Biochemist: What is the target, and where does the binder sit?

Structural biologist: It is a VapC family toxin from a type II toxin-antitoxin system in Cytophagales. The site is mostly helical, with acidic side chains around hydrophobic ones. All structures and binding outcomes here are computed predictions, not experimental measurements.

Biochemist: The target sequence is: MAAGYLSDTNTLIDYLSEKYPTQALEWLDGIYETEAAISVINQIEALGFNFENPEEEQKCLQFVDASVIYPLDDEVVSRTIQLRKQVKIKLPDAIVAATALVHDLQLISRNTADFNKISGLVVINPYELPQS

The starting nanobody, numbered sequentially rather than by an antibody scheme, is: QVQLAESGGGLVQAGGSLRLSCAASGRTLSDGYMGWFRQAPGKERDFVAGIFGSDDTTYYADSVKGRFTITRDNYKNTLYLQMDSLKPEDTAVYYCKGSPGKLWFIRRNYVWGQGTLVTVSS

In silico complex, binder last:
């Protein structure tokens, strides 16, 4: 099975608002047709975001409804604690990173600076995909 | 493959009514998304109304609530927009949009019609 992906909040907002270059949008189309996956932190942040129009808001609701949502369970909690002892990182980001590590997922995020501190975490920024 | 064709546009006086139709050919869209958008000259395309899911959940732009009603006929595979109490600011080309299936948020699954012109004279 190919490695799975976890999307952070900015990724899903930028995707639904079509802010990425076309190549990145096409790449994400393929990922999300297979499986959209987020942590519960991303669910909370996305559904709390004020989209510009009602159609975008409804797309967000459908995206979340169709997603695999990883909970903040004991295993993620333990890994989050470890990460916060090892690197200086904000709690929501630590939970997202821990979720990706526990479930062996590649994290899709434009915030590579914060996540690159974390050993073993593969981070992909859709704004920086190689030109095909 | 799904193709969409709008009809029912025309010239109408302010306060009048029109009913737009959007016929879908190919796959049925009864459990997917269908919606109406409009584009006035020199403006971006704006959301008007949408309907989705097997329970026909509907939602509307604030500017048309209470005046416009979106419905669909699953046997005819056709979307409707009943437009009542029309105003000059409703003048636009109206576009039908659809996506089959539950993953309608995937942008490459969207299909657009060619549009139908609605002109509301004062």
């Amino acid at each position: 099975m190919a490695a799975g992906y976890l999307s952070d909040t900015n990724t899903l907002i930028d995707y639904l608002s079509e802010k990425y270059p076309t190549q990145a949008l096409e790449w994400l189309d393929g990922i999300y047709e297979t499986e959209a996956a987020i942590s519960v932190i991303n669910q909370i942040e996305a559904l709390g975001f004020n989209f510009e129009n009602p159609e975008e808001e409804q797309k967000c609701l459908q995206f979340v409804d169709a997603s695999v949502i990883y909970p903040l369970d004991d295993e993620v909690v333990s890994r989050t604690i470890q990460l916060r002892k090892q690197v200086k990182i904000k709690l929501p980001d630590a939970i997202v990173a821990a979720t990706a590590l526990v479930h062996d997922l590649q994290l899709i995020s434009r915030n590579t600076a914060d996540f690159n501190k974390i050993s073993g975490l593969v981070v992909i920024n859709p704004y920086e995909l190689p030109q095909s | 493959q799904v193709q969409l064709a709008e009809s029912g546009g025309g010239l109408v006086q302010a306060g009048g009514s029109l009913r737009l139709s959007c016929a879908a050919s190919g796959r049925t869209l009864s459990d997917g998304y269908m919606g109406w958008f409009r584009q006035a000259p020199g403006k971006e395309r704006d959301f008007v109304a949408g309907i989705f899911g097997s329970d026909d959940t509907t939602y509307y732009a604030d500017s048309v609530k209470g005046r416009f009603t979106i419905t669909r006929d699953n046997y005819k595979n056709t979307l409707y927009l009943q437009m009542d109490s029309l105003k000059p600011e409703d003048t636009a080309v109206y576009y039908c949009k659809g996506s089959p299936g539950k993953l309608w948020f995937i942008r490459r699954n969207y299909v657009w019609g060619q549009g139908t012109l609605v002109t509301v004279s004062s």

Each trial is compared with the best design so far, the reference. What happens with the binder substitutions tyrosine 33 to methionine and leucine 103 to phenylalanine?

Structural biologist: The pair comes out behind in the prediction, with no reliable pose. In the reference, Tyr33 in CDR1 only grazes target Glu55, and Leu103 in CDR3 grazes target Tyr32, Glu33 and Ala66. Such faint contacts don't explain the loss.

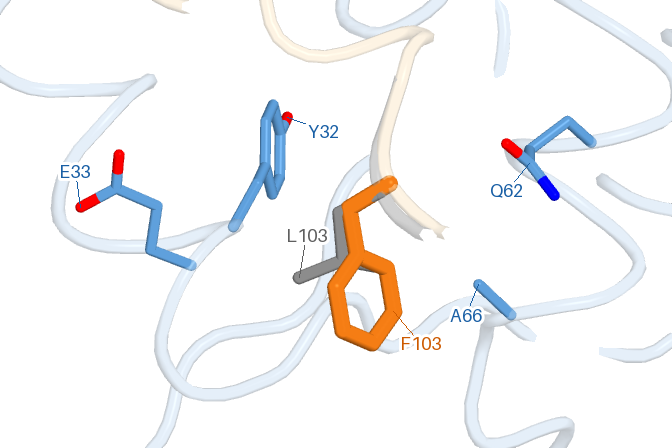
Leucine 103 to phenylalanine near target Tyr32, Glu33, Gln62 and Ala66, with the old side chain gray, the new one orange and target residues blue. Dashes in these pictures mark polar contacts in a single prediction; the text counts only contacts that most of the models share.

Biochemist: What about aspartate 31 to glutamate with isoleucine 106 to serine?

Structural biologist: That falls far behind in the prediction and cannot be placed confidently. Asp31 in CDR1 has no steady contact, whereas Ile106 in CDR3 rests against target Asp29, Tyr32 and Glu33. Small, polar serine probably cannot cover that surface, though the substitutions aren't separated.

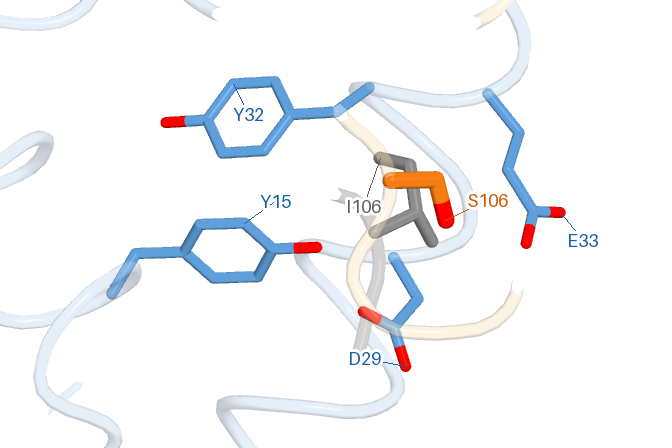
Isoleucine 106 to serine near target Tyr15, Asp29, Tyr32 and Glu33.

Biochemist: And phenylalanine 105 to methionine with arginine 107 to threonine, both in CDR3?

Structural biologist: Far behind in the prediction, without a dependable pose. Phe105 nestles against target Leu16, Lys59, Gln62, Phe63 and Ala66, while Arg107 lies along target Glu18 and Leu25 and forms a salt bridge with Asp29. Methionine lacks the flat ring and threonine the reach and charge, so either could be responsible.

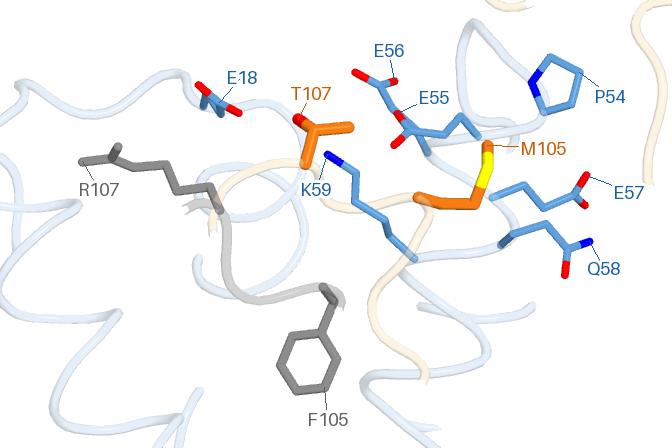
Phenylalanine 105 to methionine and arginine 107 to threonine, laid onto the earlier design's pose, with target Glu18 and Pro54 through Lys59.

Biochemist: How does tyrosine 33 to arginine fare with tyrosine 59 to phenylalanine?

Structural biologist: The prediction puts it far behind. Binder Tyr59 in CDR2 leans on target Pro54 and Gln58, and phenylalanine keeps its ring. Arginine at 33 might seem suited to target Glu55, yet no convincing pose emerges. The contacts leave this unexplained.

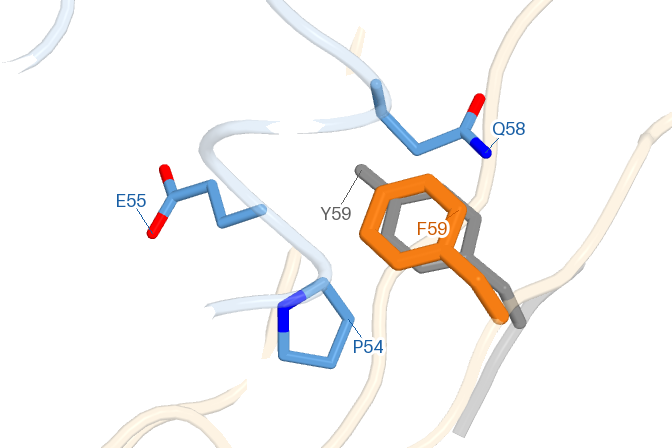
Tyrosine 59 to phenylalanine near target Pro54, Glu55 and Gln58.

Biochemist: Suppose we take phenylalanine 105 to glutamate and arginine 108 to lysine?

Structural biologist: This also lands far behind in the prediction, its placement uncertain. Glutamate brings a charge where the ring met target Leu16 and Phe63, which is probably costly. Arg108 in CDR3 touches target Asp29 and pairs with Glu33; lysine keeps the charge but has fewer ways to hydrogen-bond.

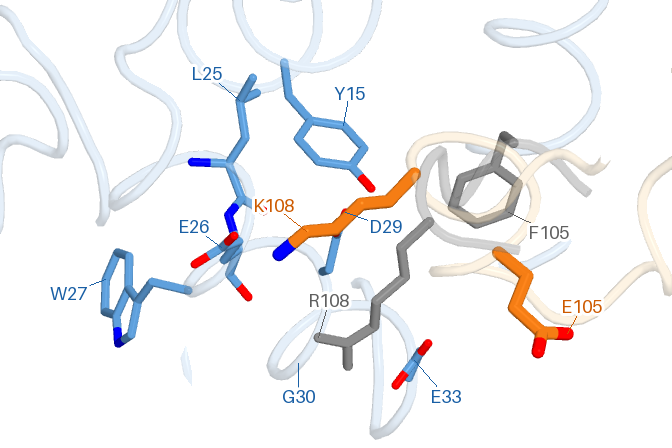
Phenylalanine 105 to glutamate and arginine 108 to lysine, laid onto the earlier design's pose, with target residues including Glu26, Asp29 and Glu33.

Biochemist: What of lysine 102 to glycine with isoleucine 106 to serine?

Structural biologist: It comes out far behind in the prediction, with no trustworthy pose. Lys102 hydrogen-bonds to target Gln62 through the backbone, which glycine could still do, though it may loosen CDR3. Serine at 106 recurs with a different partner, adding to the suspicion that isoleucine's packing matters.

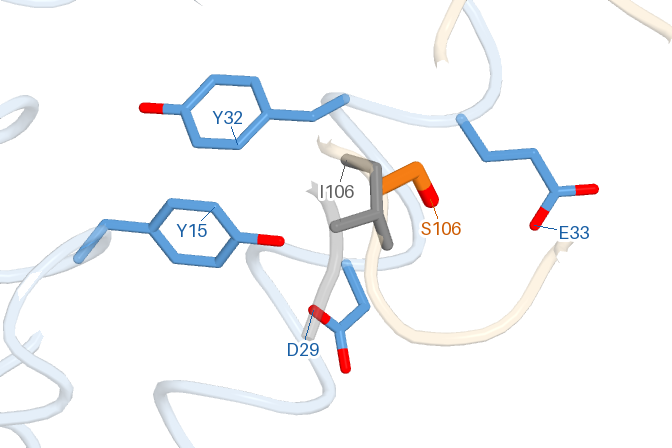
Isoleucine 106 to serine beside target Tyr15, Asp29, Tyr32 and Glu33.

Biochemist: And tryptophan 104 to glutamine with isoleucine 106 to valine?

Structural biologist: The variant trails far behind in the prediction and finds no clear placement. Trp104 in CDR3 spreads across target Gln58, Lys59 and Gln62. Glutamine gives up that broad face, and valine is a carbon short of isoleucine, so both plausibly thin the packing.

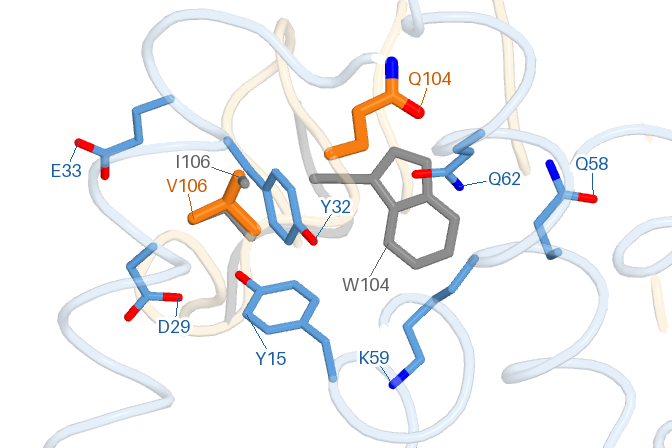
Tryptophan 104 to glutamine and isoleucine 106 to valine, with target residues including Tyr32, Glu33, Gln58, Lys59 and Gln62.

Biochemist: How about tyrosine 59 to asparagine with tryptophan 104 to tyrosine?

Structural biologist: That comes out ahead in the prediction, and both substitutions enter the reference. Asn59 keeps target Pro54 but lets go of Gln58. Tyr104 also leaves Gln58, stays against target Lys59 and Gln62, and adds a backbone hydrogen bond to Gln62. Elsewhere, binder Tyr33 now hydrogen-bonds to target Glu55, and binder Phe52 presses against that glutamate. The smaller residues may let the loops settle better, but neither earns the credit alone.

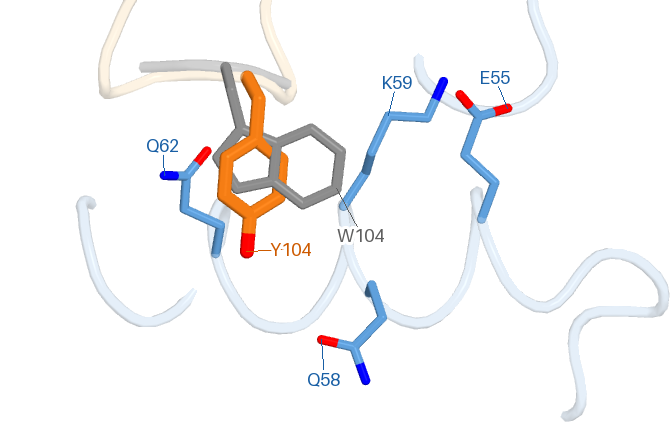
Tryptophan 104 to tyrosine near target Glu55, Gln58, Lys59 and Gln62.

Biochemist: From there, what do tyrosine 104 to valine and isoleucine 106 to leucine do?

Structural biologist: They drop it far behind in the prediction, leaving the pose unresolved. Valine removes the ring lying on target Lys59 and Gln62. Leucine remains hydrophobic but branches differently from Ile106, which now rests on target Glu33. Shape may matter at both positions.

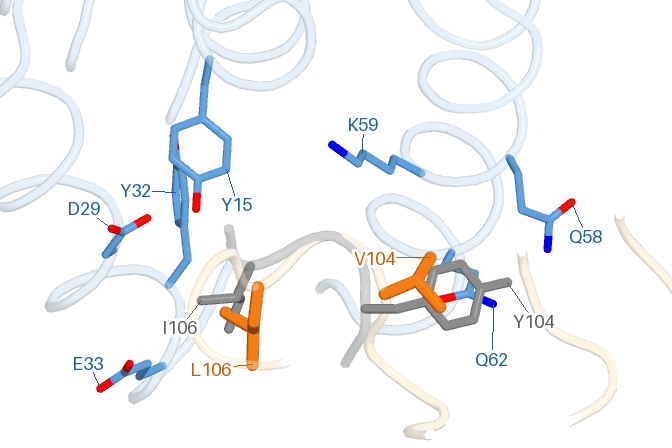
Tyrosine 104 to valine and isoleucine 106 to leucine, with target residues including Tyr32, Glu33, Lys59 and Gln62.

Biochemist: And phenylalanine 52 to glutamine with isoleucine 106 to leucine?

Structural biologist: Again far behind in the prediction, with no credible pose. Phe52 in CDR2 covers target Glu55 and Gln58, and flexible, polar glutamine may cover them poorly. Leucine at 106 is shared with the previous trial, so it could equally be the cause.

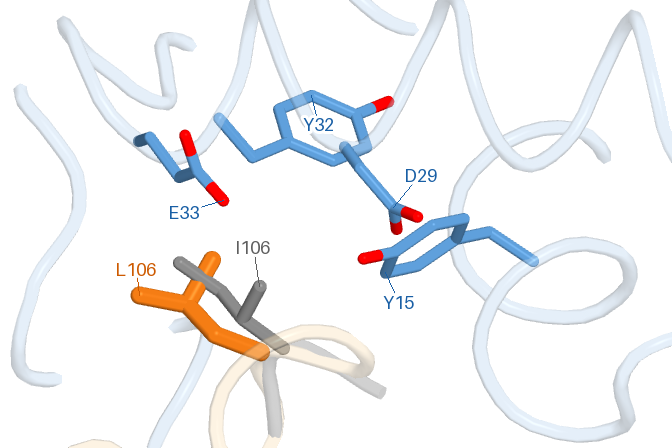
Isoleucine 106 to leucine near target Tyr15, Asp29, Tyr32 and Glu33.

Biochemist: What happens with lysine 97 to glutamate and phenylalanine 105 to tyrosine?

Structural biologist: In the prediction it ends up far behind, lacking a settled pose. Lys97 in CDR3 forms a salt bridge with target Glu55, though it sits near the like-charged target Lys59. Glutamate would relieve that repulsion but oppose Glu55. Tyrosine adds a hydroxyl that may fit badly near target Phe63 and Ala66.

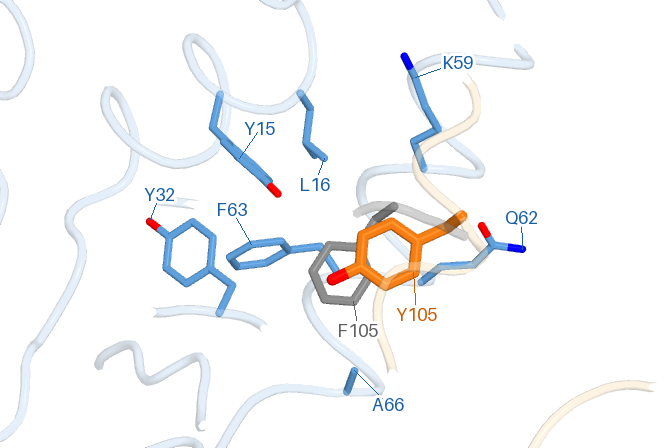
Phenylalanine 105 to tyrosine among target residues including Leu16, Tyr32, Gln62, Phe63 and Ala66.

Biochemist: What about asparagine 59 to glutamine with tyrosine 110 to leucine?

Structural biologist: This pair moves ahead in the prediction and becomes the reference. Gln59 touches target Pro54 as asparagine did, and Leu110 in CDR3 only brushes target Lys59, like the tyrosine before it. Binder Phe105 gains packing on target Tyr32, while binder Arg107 loses a salt bridge that the previous reference made with target Glu18. These shifts don't clearly explain the gain.

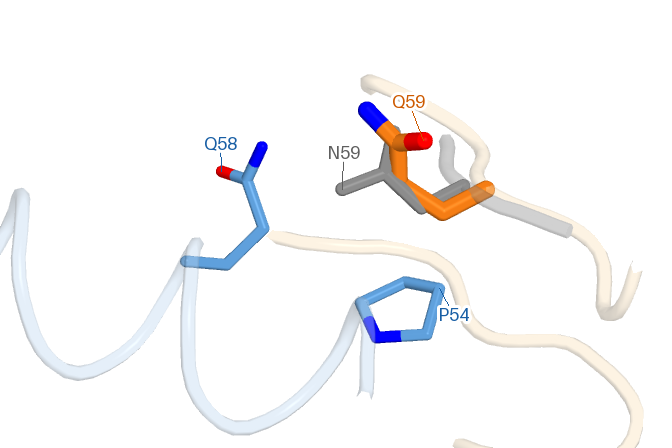
Asparagine 59 to glutamine near target Pro54 and Gln58.

Biochemist: And tyrosine 33 to asparagine with isoleucine 106 to asparagine?

Structural biologist: The prediction leaves that far behind, with no firm placement. Binder Tyr33 packs against target Glu55 and hydrogen-bonds to it, while Ile106 lies on target Tyr32 and Glu33. Asparagine is probably too short for the first role and too polar for the second.

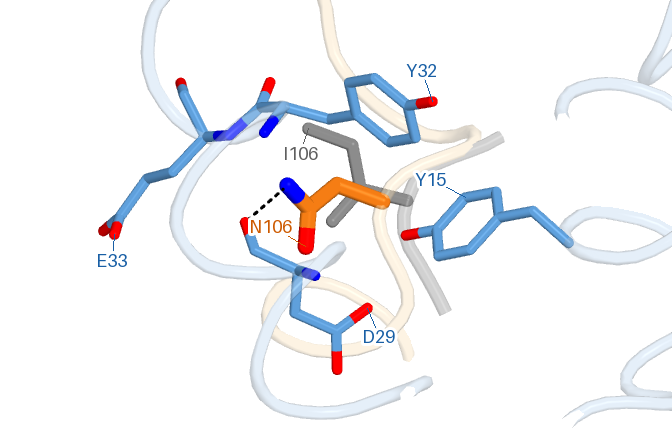
Isoleucine 106 to asparagine near target Tyr15, Asp29, Tyr32 and Glu33.

Biochemist: How does methionine 34 to serine do with leucine 110 to aspartate?

Structural biologist: It comes out far ahead in the prediction, and both carry forward into the reference. Position 34 in CDR1 has no steady contact either way. Asp110 turns a glancing touch on target Lys59 into a salt bridge, despite lying near target Glu18, and binder Ser99 gains a hydrogen bond to that lysine. Binder Tyr33 adds packing on target Gln58, and binder Lys97 on Glu55. In exchange, target Glu55 loses Tyr33's hydrogen bond and Phe52's packing, and binder Arg108 loses a hydrogen bond to target Glu26's backbone. Pairing the lysine is the likeliest explanation, though Ser34 could help indirectly.

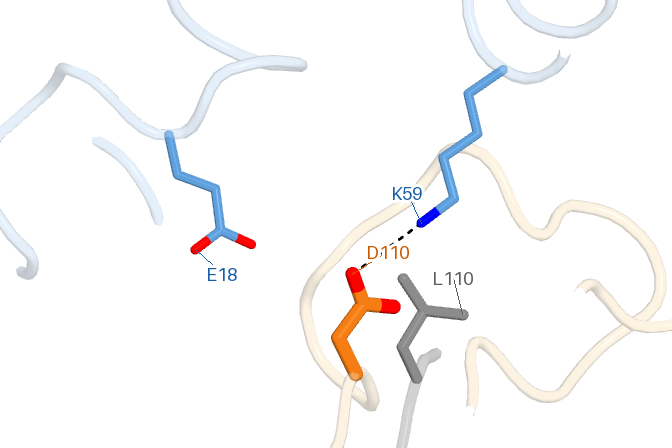
Leucine 110 to aspartate near target Glu18 and Lys59.

Biochemist: What about tyrosine 104 to serine with phenylalanine 105 to tryptophan?

Structural biologist: That slips far behind in the prediction, and the pose becomes doubtful. Tyr104 now spans target Gln58, Lys59 and Gln62 and hydrogen-bonds to Gln58, a reach serine lacks. Tryptophan may be too bulky for Phe105's place among target Tyr32, Phe63 and Ala66.

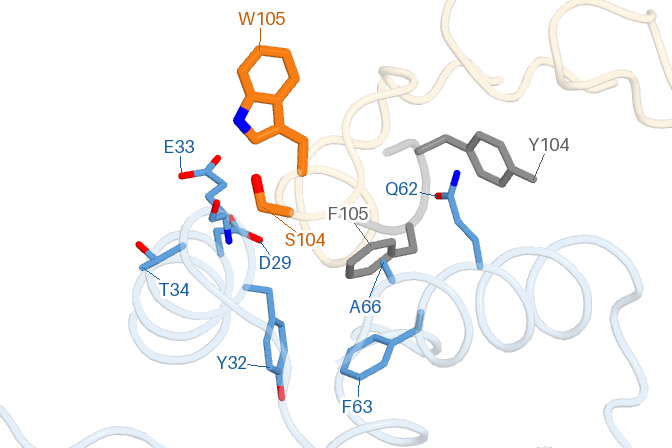
Tyrosine 104 to serine and phenylalanine 105 to tryptophan, laid onto the earlier design's pose, with target residues including Tyr32, Gln62, Phe63 and Ala66.

Biochemist: Which design is best overall?

Structural biologist: The one carrying Ser34, Gln59, Tyr104 and Asp110, which is far ahead of the start in the prediction and has a confidently modelled interface: QVQLAESGGGLVQAGGSLRLSCAASGRTLSDGYSGWFRQAPGKERDFVAGIFGSDDTTQYADSVKGRFTITRDNYKNTLYLQMDSLKPEDTAVYYCKGSPGKLYFIRRNDVWGQGTLVTVSS

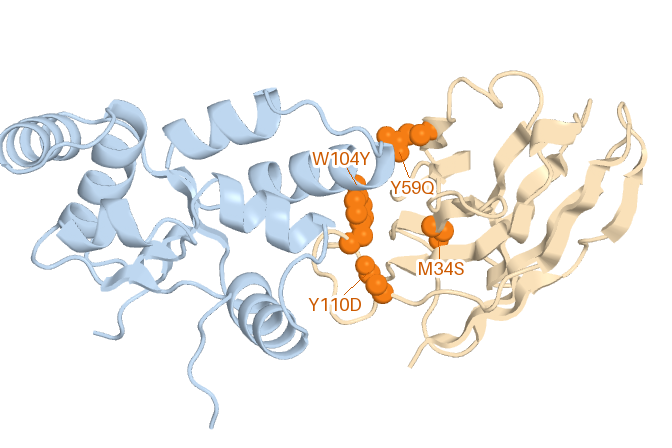
The final complex, with the target pale blue, the binder pale orange and side chains that differ from the start as orange spheres.

Biochemist: So what does this target want from a binder?

Structural biologist: The predictions favor a CDR3 with tyrosine at 104 along target Gln58, Lys59 and Gln62, phenylalanine at 105 against target Tyr32, Phe63 and Ala66, and isoleucine at 106 on Tyr32 and Glu33. Complementary charges surround them: binder Arg107 with target Glu18 and Asp29, Arg108 with Glu33, Lys97 with Glu55, and Asp110 with Lys59. The binder's aromatic Tyr33, Phe37, Phe47 and Phe52 cover the target's Pro54, Glu55 and Gln58, while binder position 59 accepts an amide.

The predictions disfavor losing the ring at 104, replacing Tyr33, Phe105 or Ile106 even with similar residues, and removing the positive charges facing the target's acids. Every substitution came paired with another, so these preferences remain inferences.